Interviewer: The target is a lipid/polyisoprenoid-binding YceI-like domain-containing protein from Streptomyces.

Target sequence: METNQDRTAAAPGLGRYAIDPGGSTVTFRTRHVFGLLPVSGSFAIRSGTVDITEPLDASSVSAEIDTASFSTGSRQRDAAVRSPRFLDADRHPLITFTADRLDGTNVLGTLTVCGIARPLSLSIAESTSSTGAFTAVATARVDRTAFGVTASPGMAGRRLDMTVRVRCTRP

Starting binder: MRIVYYLYNDEGDPPEPLTLDPDKGTITVRGKTFDIKNPSKELLDILDDIMEKYYGNERIEYLD

Modelled complex:
């Protein structure tokens, strides 16, 4: 019998899961031109793992994001962002996130962009579990200047509102 | 203080000037001056077109 309960309260089963790149998305929203122009885009996850433990707050995450996968649907913008002026995807092919601690619905970790590591907390908004799999939605706000990505001040948005949707399955 | 962006691309389009006047709360682009507090659809359409064509290649000039 199905109930009308909040699905975000369900914890995944214990053990190691792989992040399914094809079933997962990393999207962002930002505002260009002094906040006047909303822009959205995405990155692709290359690989990742999630280890769900007891206690849950000692669970861990490791994820690799393909820097060159940056896409907003604009050829010139995407090429500029991949260039040395912004993300320098040739020199920094991976953006990485690692965490080994949860605090409630927050995943407390470290984001590395352009070789610069900074703390980042992901706020879990949704989680749905089934036998051998789970999905989760988490959000975070990232300030690109914290990673030395300072080009085009005022024109390119400084803060990105990230939404991460992962589908995780047992290997 | 005013801030002028000269935006460039590699597609043969002429440079696009864009001027922000924070004291007046205005932006000047394509020969027209707009209020940025309540941006019009016309302004947003112009900015969208510009950012499709000109991104990450600019010269910035600060004016009194």

All structures and effects on binding here come from computational prediction, not laboratory measurement.

How would you classify leucine in place of Met51, in the binder's helix: stronger, weaker or no change?

Designer: No real change is predicted, so the starting design remains our template. Methionine lies against the target's His32, Val33, Leu37 and Met155. The shorter leucine reaches only His32 and Val33, which apparently suffices here.

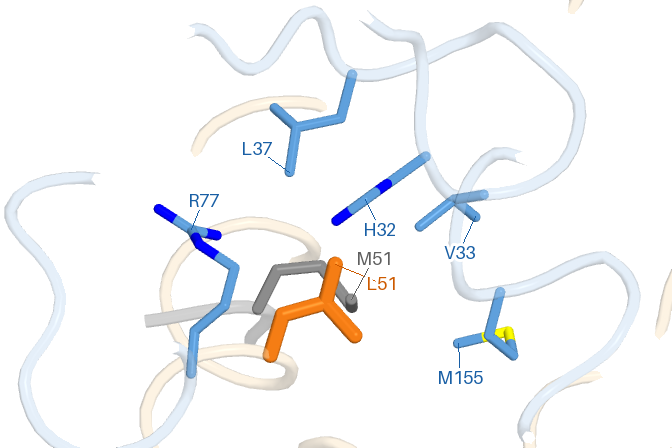
Leucine in place of Met51 near target His32, Val33, Leu37 and Met155, with the old side chain gray, the new orange and target residues blue. The close-ups each come from a single predicted structure, whose polar contacts are dashed; some don't hold up in repeat predictions, and the text doesn't count them.

Interviewer: Does methionine in place of Ile36, in a binder loop, damage the interface?

Designer: No, predicted binding holds, and the template stays. Either hydrophobic side chain covers the target's Leu36. Binder Leu18 and Ile60 lose touch with target Met155 and Pro153, at no evident cost.

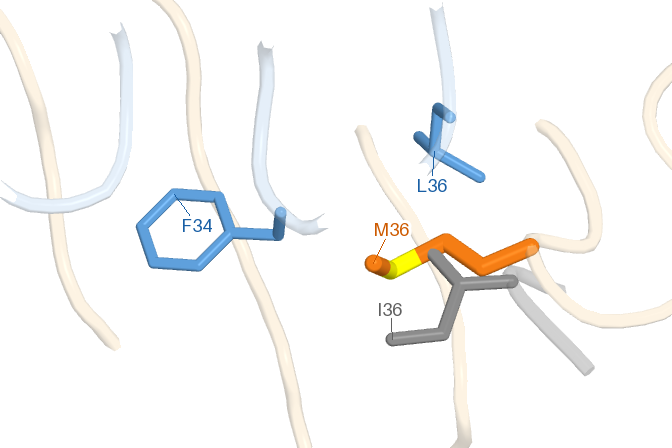
Methionine in place of Ile36, with target Phe34 and Leu36.

Interviewer: Do aspartates in place of helix residue Glu52 and strand residue Glu58 improve binding?

Designer: No, they are predicted to be roughly neutral and aren't kept. The shorter acids give up salt bridges to target Arg77 and Arg85, though Asp52 hydrogen-bonds to target Ser74 and Asp58 to Ser152. Those bridges seem dispensable in this template.

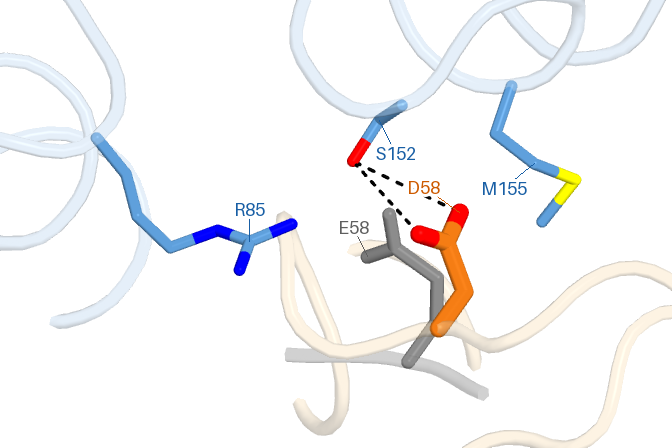
Aspartate in place of Glu58, with target Arg85, Ser152 and Met155.

Interviewer: How does a mutant with tyrosines in place of Leu20 and Glu58, both on strands, compare with the template?

Designer: It is predicted to bind more weakly. Leu20 touches target Phe34, while Glu58 engages target Arg85 and Ser152. The mutant can't be placed reliably, so its contacts can't tell us which mutation is responsible.

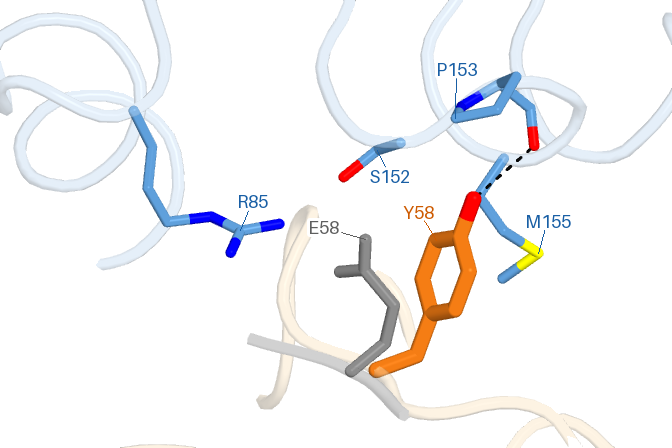
Tyrosine in place of Glu58, with target Arg85, Ser152, Pro153 and Met155.

Interviewer: Does phenylalanine in place of Tyr5, with proline in place of Met51, give better affinity?

Designer: No, far poorer predicted affinity, with no dependable binding arrangement. Tyr5, on the binder's first strand, touches target Phe34 and Met155 and hydrogen-bonds to the backbone of Pro153. Phenylalanine lacks its hydroxyl, and proline tends to break helices, so either could hurt.

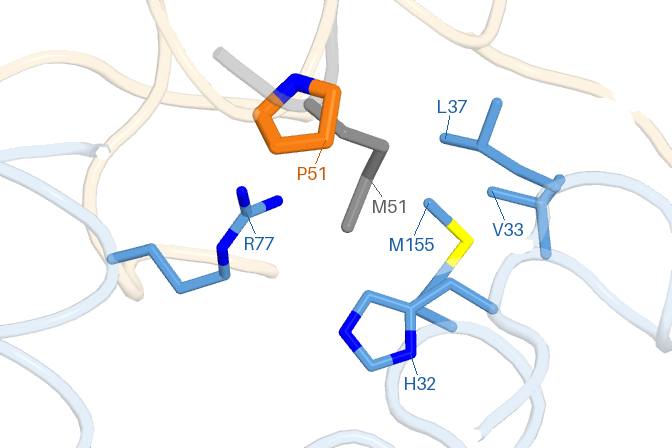
Proline in place of Met51, overlaid on the template's pose, with target His32, Val33, Leu37 and Met155.

Interviewer: Stronger, weaker or unchanged: serine in place of Asn9 and glutamate in place of Tyr55, both in loops?

Designer: Weaker, in the prediction, and its placement is uncertain. Asn9 only grazes target Gln76, whereas Tyr55 nestles among target His32, Arg77, Val81 and Phe86. A charge may suit that partly hydrophobic site poorly, though the mutations aren't separated.

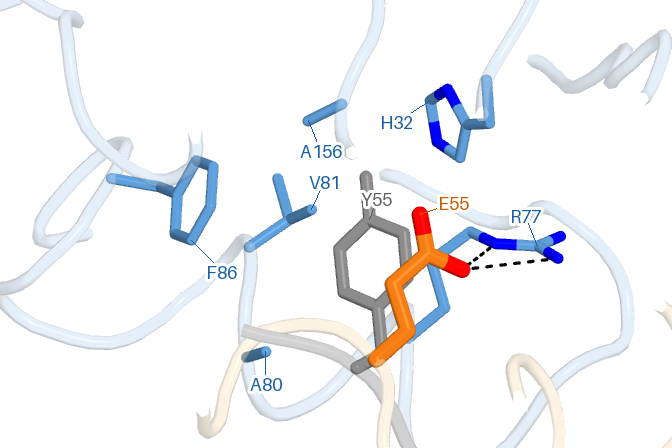
Glutamate in place of Tyr55, with target His32, Arg77, Val81 and Phe86.

Interviewer: Can you tell me whether lysine in place of loop residue Gly56 harms the interface?

Designer: Binding is expected to hold, leaving the template unchanged. The backbone hydrogen bond to target Arg85 survives, but lysine's side chain adds no contact, and binder Tyr55 and Ile60 lose some packing. Glycine itself seems unnecessary.

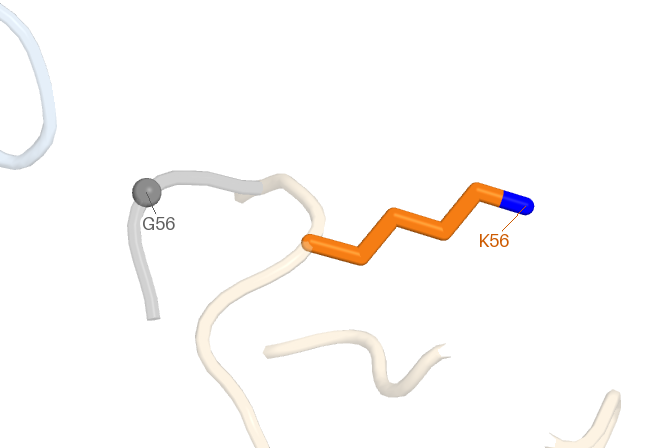
Lysine in place of Gly56, with the template overlaid on the mutant's pose.

Interviewer: Does histidine in place of Tyr55, with tyrosine in place of strand residue Ile60, improve binding?

Designer: No, modelled binding worsens, and the mutant has no trustworthy placement. Histidine offers less ring surface than tyrosine to target Val81 and Phe86, and Tyr60 may crowd target Pro153, where Ile60 rests. Either could be responsible.

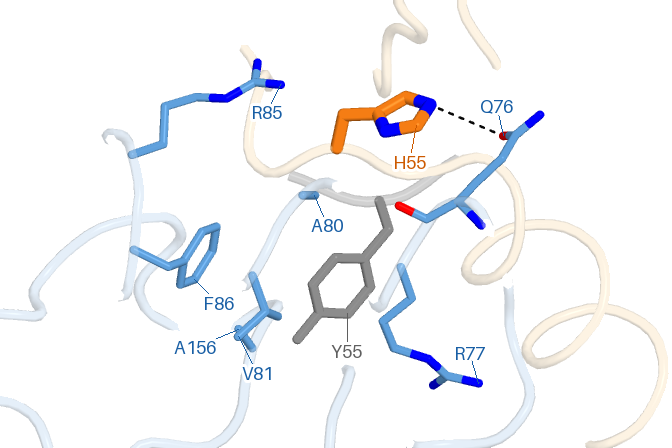
Histidine in place of Tyr55, with target Arg77, Val81 and Phe86.

Interviewer: How does a mutant with phenylalanine in place of Gly56 compare with the template?

Designer: It is predicted to bind more tightly, and it becomes the template. The ring settles among target His32, Arg77, Val81, Phe86, Ser152, Met155 and Ala156, while the backbone keeps glycine's hydrogen bond to Arg85 and adds one to Ser152. Binder Tyr55 gives up His32 and Val81 and gains target Gln76. Filling this pocket with a flat, hydrophobic group probably explains the gain.

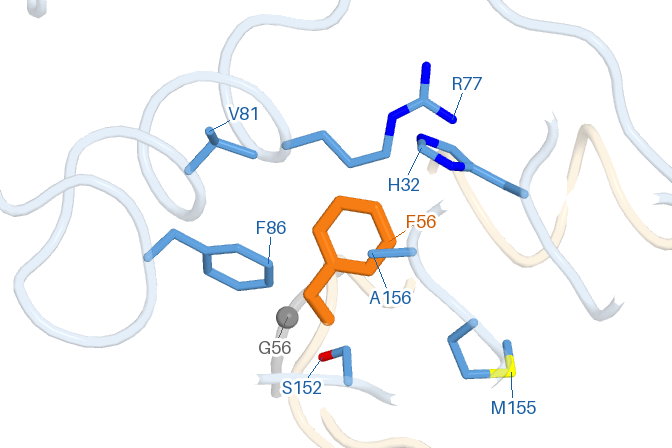
Phenylalanine in place of Gly56, with target His32, Arg77, Val81, Phe86 and Met155.

Interviewer: Does tyrosine in place of Leu20, with serine in place of helix residue Asp45, give better affinity than that template has?

Designer: Yes, far better predicted affinity, and both join the template. Tyr20 meets target Phe34 as leucine does, Ser45 has no lasting contact, and binder Glu52 regains its salt bridge to target Arg77. Aromatic pairing or losing a negative charge might help, but the contacts don't explain so large a gain, and neither mutation is isolated.

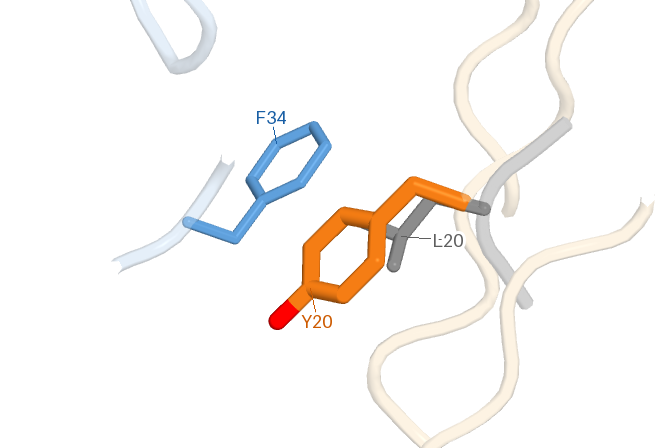
Tyrosine in place of Leu20, with target Phe34.

Interviewer: How would you classify glutamate in place of Ile36 with alanine in place of helix residue Leu44?

Designer: As a far weaker predicted binder, without a reliable placement. Both original residues cover the target's Leu36. Charging one and shortening the other probably strips that hydrophobic cover.

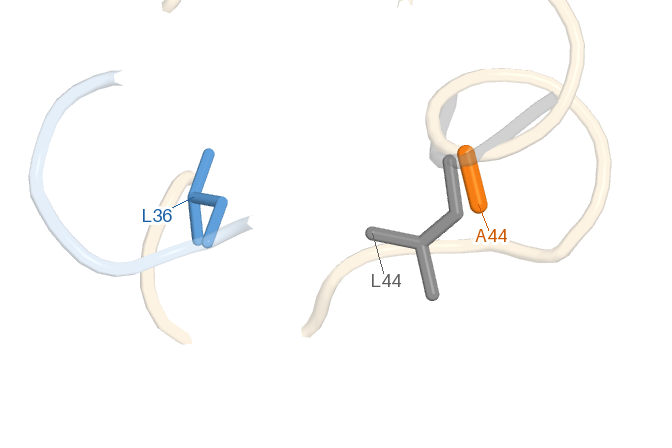
Alanine in place of Leu44, overlaid on the template's pose, with target Leu36.

Interviewer: Does aspartate in place of Phe56 damage the interface?

Designer: Yes, predicted binding suffers greatly. The backbone bond to target Arg85 remains, but the bond to Ser152 and all the ring's packing vanish. Glycine and lysine also make the Arg85 bond, so phenylalanine's advantage likely comes from filling the pocket.

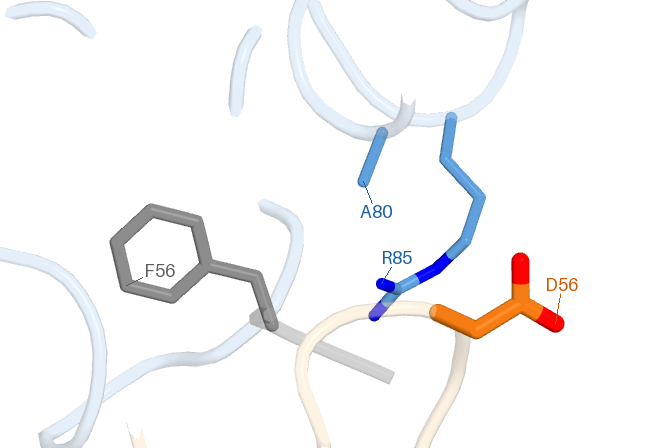
Aspartate in place of Phe56, with the template overlaid on the mutant's pose near target Ala80 and Arg85.

Interviewer: Does arginine in place of Tyr20 improve binding?

Designer: No, computed binding worsens. Arginine still reaches target Phe34, but binder Tyr5 loses its bond to target Pro153, and Met51 leaves target His32 and Arg77. A flexible, charged side chain may seat the binder less well than a ring.

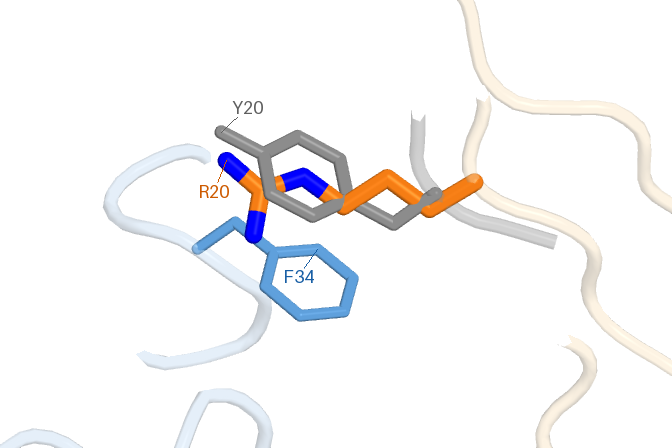
Arginine in place of Tyr20, with target Phe34.

Interviewer: Describe binding with leucine in place of Ile36 and phenylalanine in place of Met51.

Designer: It is predicted to be far weaker than the template's. The new leucine still touches target Leu36, but Phe51 holds only target Val33 and Leu37, losing His32 and Arg77. Binder Glu52 also loses its polar links. The rigid ring may fit poorly, though the leucine could contribute.

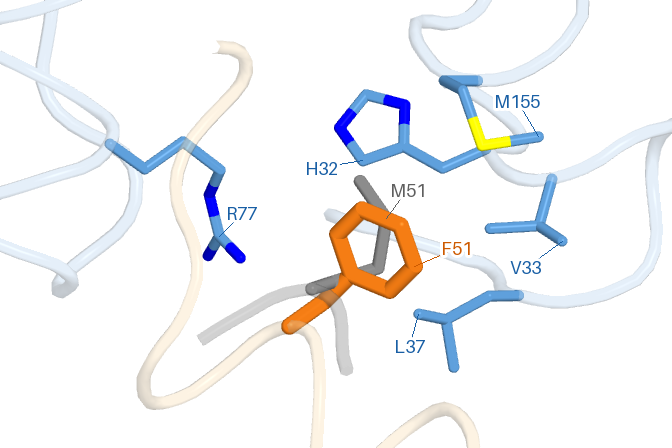
Phenylalanine in place of Met51, with target His32, Val33, Leu37 and Arg77.

Interviewer: Is affinity better with valine in place of Tyr20 and glutamine in place of Tyr55?

Designer: No, it is expected to be far poorer. Val20 still meets target Phe34, but binder Ile27 no longer does. Gln55 keeps target Gln76 and loses Arg77. Removing both broad rings plausibly loosens the packing at each site.

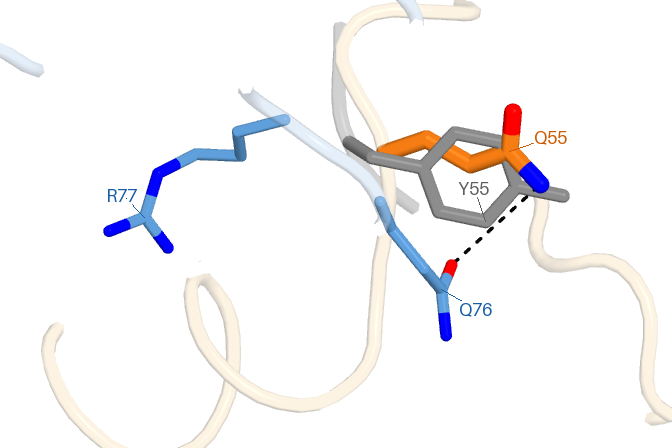
Glutamine in place of Tyr55, with target Gln76 and Arg77.

Interviewer: Is leucine in place of Tyr5 stronger, weaker or no change?

Designer: Far weaker, by prediction. Leucine retains target Phe34 and Met155 but loses the hydrogen bond to Pro153. Binder Ile27 and Pro39 also lose their contacts, suggesting that tyrosine's reach and hydroxyl help position the binder.

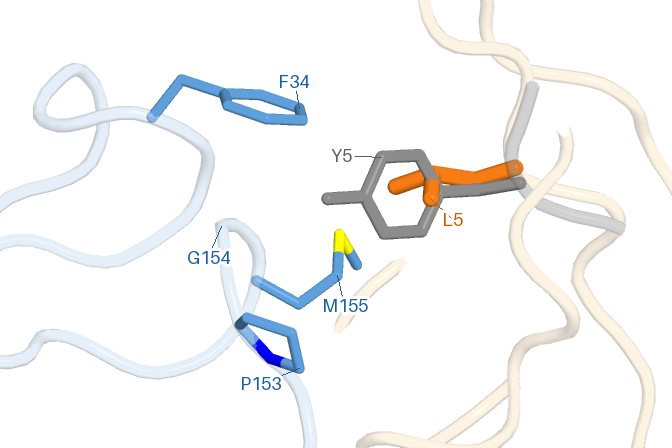
Leucine in place of Tyr5, with target Phe34, Pro153 and Met155.

Interviewer: Would arginine in place of Tyr5, with methionine in place of helix residue Leu47, harm the interface?

Designer: Yes, modelled binding falls sharply. Arg5 keeps the bond to target Pro153 and contact with Met155 but loses Phe34. Met47 keeps target Val33 but loses Leu36. Position 5 may need both ring and hydrogen bond, although the second mutation clouds that inference.

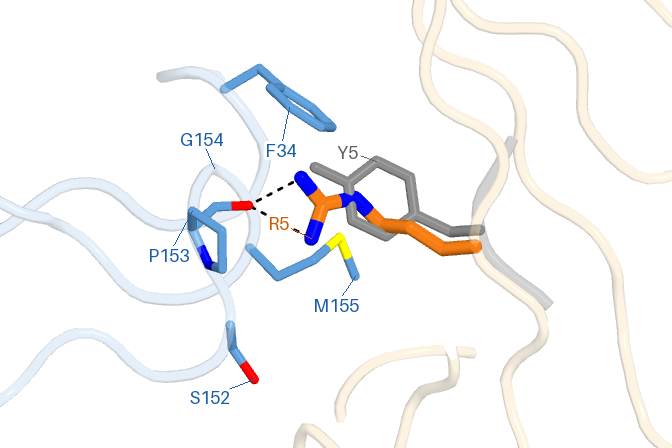
Arginine in place of Tyr5, with target Phe34, Pro153 and Met155.

Interviewer: Does leucine in place of loop residue Glu11, with valine in place of Met51, improve binding?

Designer: No, predicted binding is far worse. Leucine can't make glutamate's hydrogen bond to target Gln76. Valine, short and poorly suited to helices, keeps target Leu37 and Arg77 but misses His32 and Val33. Either loss could matter.

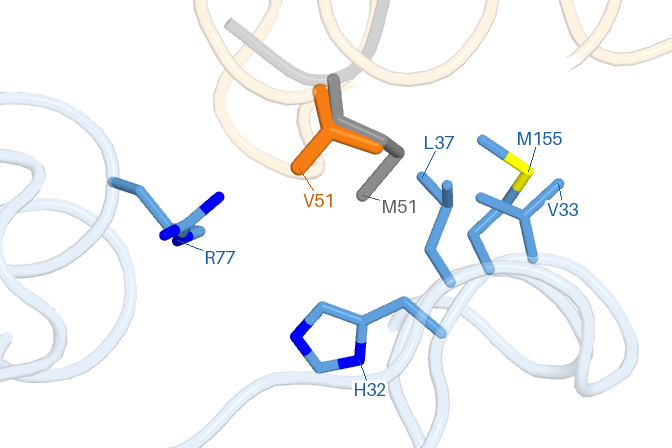
Valine in place of Met51, with target His32, Val33, Leu37 and Arg77.

Interviewer: Which design is best overall?

Designer: The one with tyrosine in place of Leu20, serine in place of Asp45 and phenylalanine in place of Gly56. It is predicted to bind far better than the start, with a confidently modelled interface.

Its sequence: MRIVYYLYNDEGDPPEPLTYDPDKGTITVRGKTFDIKNPSKELLSILDDIMEKYYFNERIEYLD

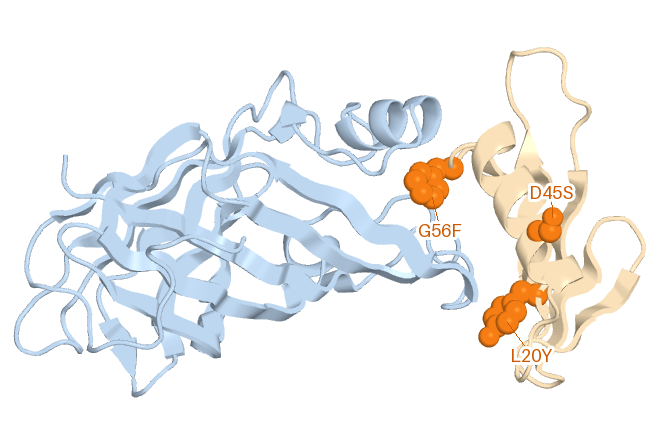
The final complex, with the target pale blue, the binder pale orange and the Tyr20, Ser45 and Phe56 side chains as orange spheres.

Interviewer: What does this target want from a binder?

Designer: The predictions favor phenylalanine at binder position 56, filling the pocket around target His32, Val81 and Phe86. They favor tyrosines at 5 and 20 against target Phe34, with Tyr5 also bonding to the target backbone, and Tyr55 beside target Gln76 and Arg77. Hydrophobic side chains at 36, 44 and 47 suit target Leu36, while 51 seems to need methionine or leucine, reaching both target His32 and Val33.

They disfavor aspartate at 56, arginine at 20 and leucine at 5. Less certainly, because the evidence comes from paired mutations, they disfavor charge or small side chains around target Leu36, replacing Tyr55, and proline, valine or phenylalanine at 51.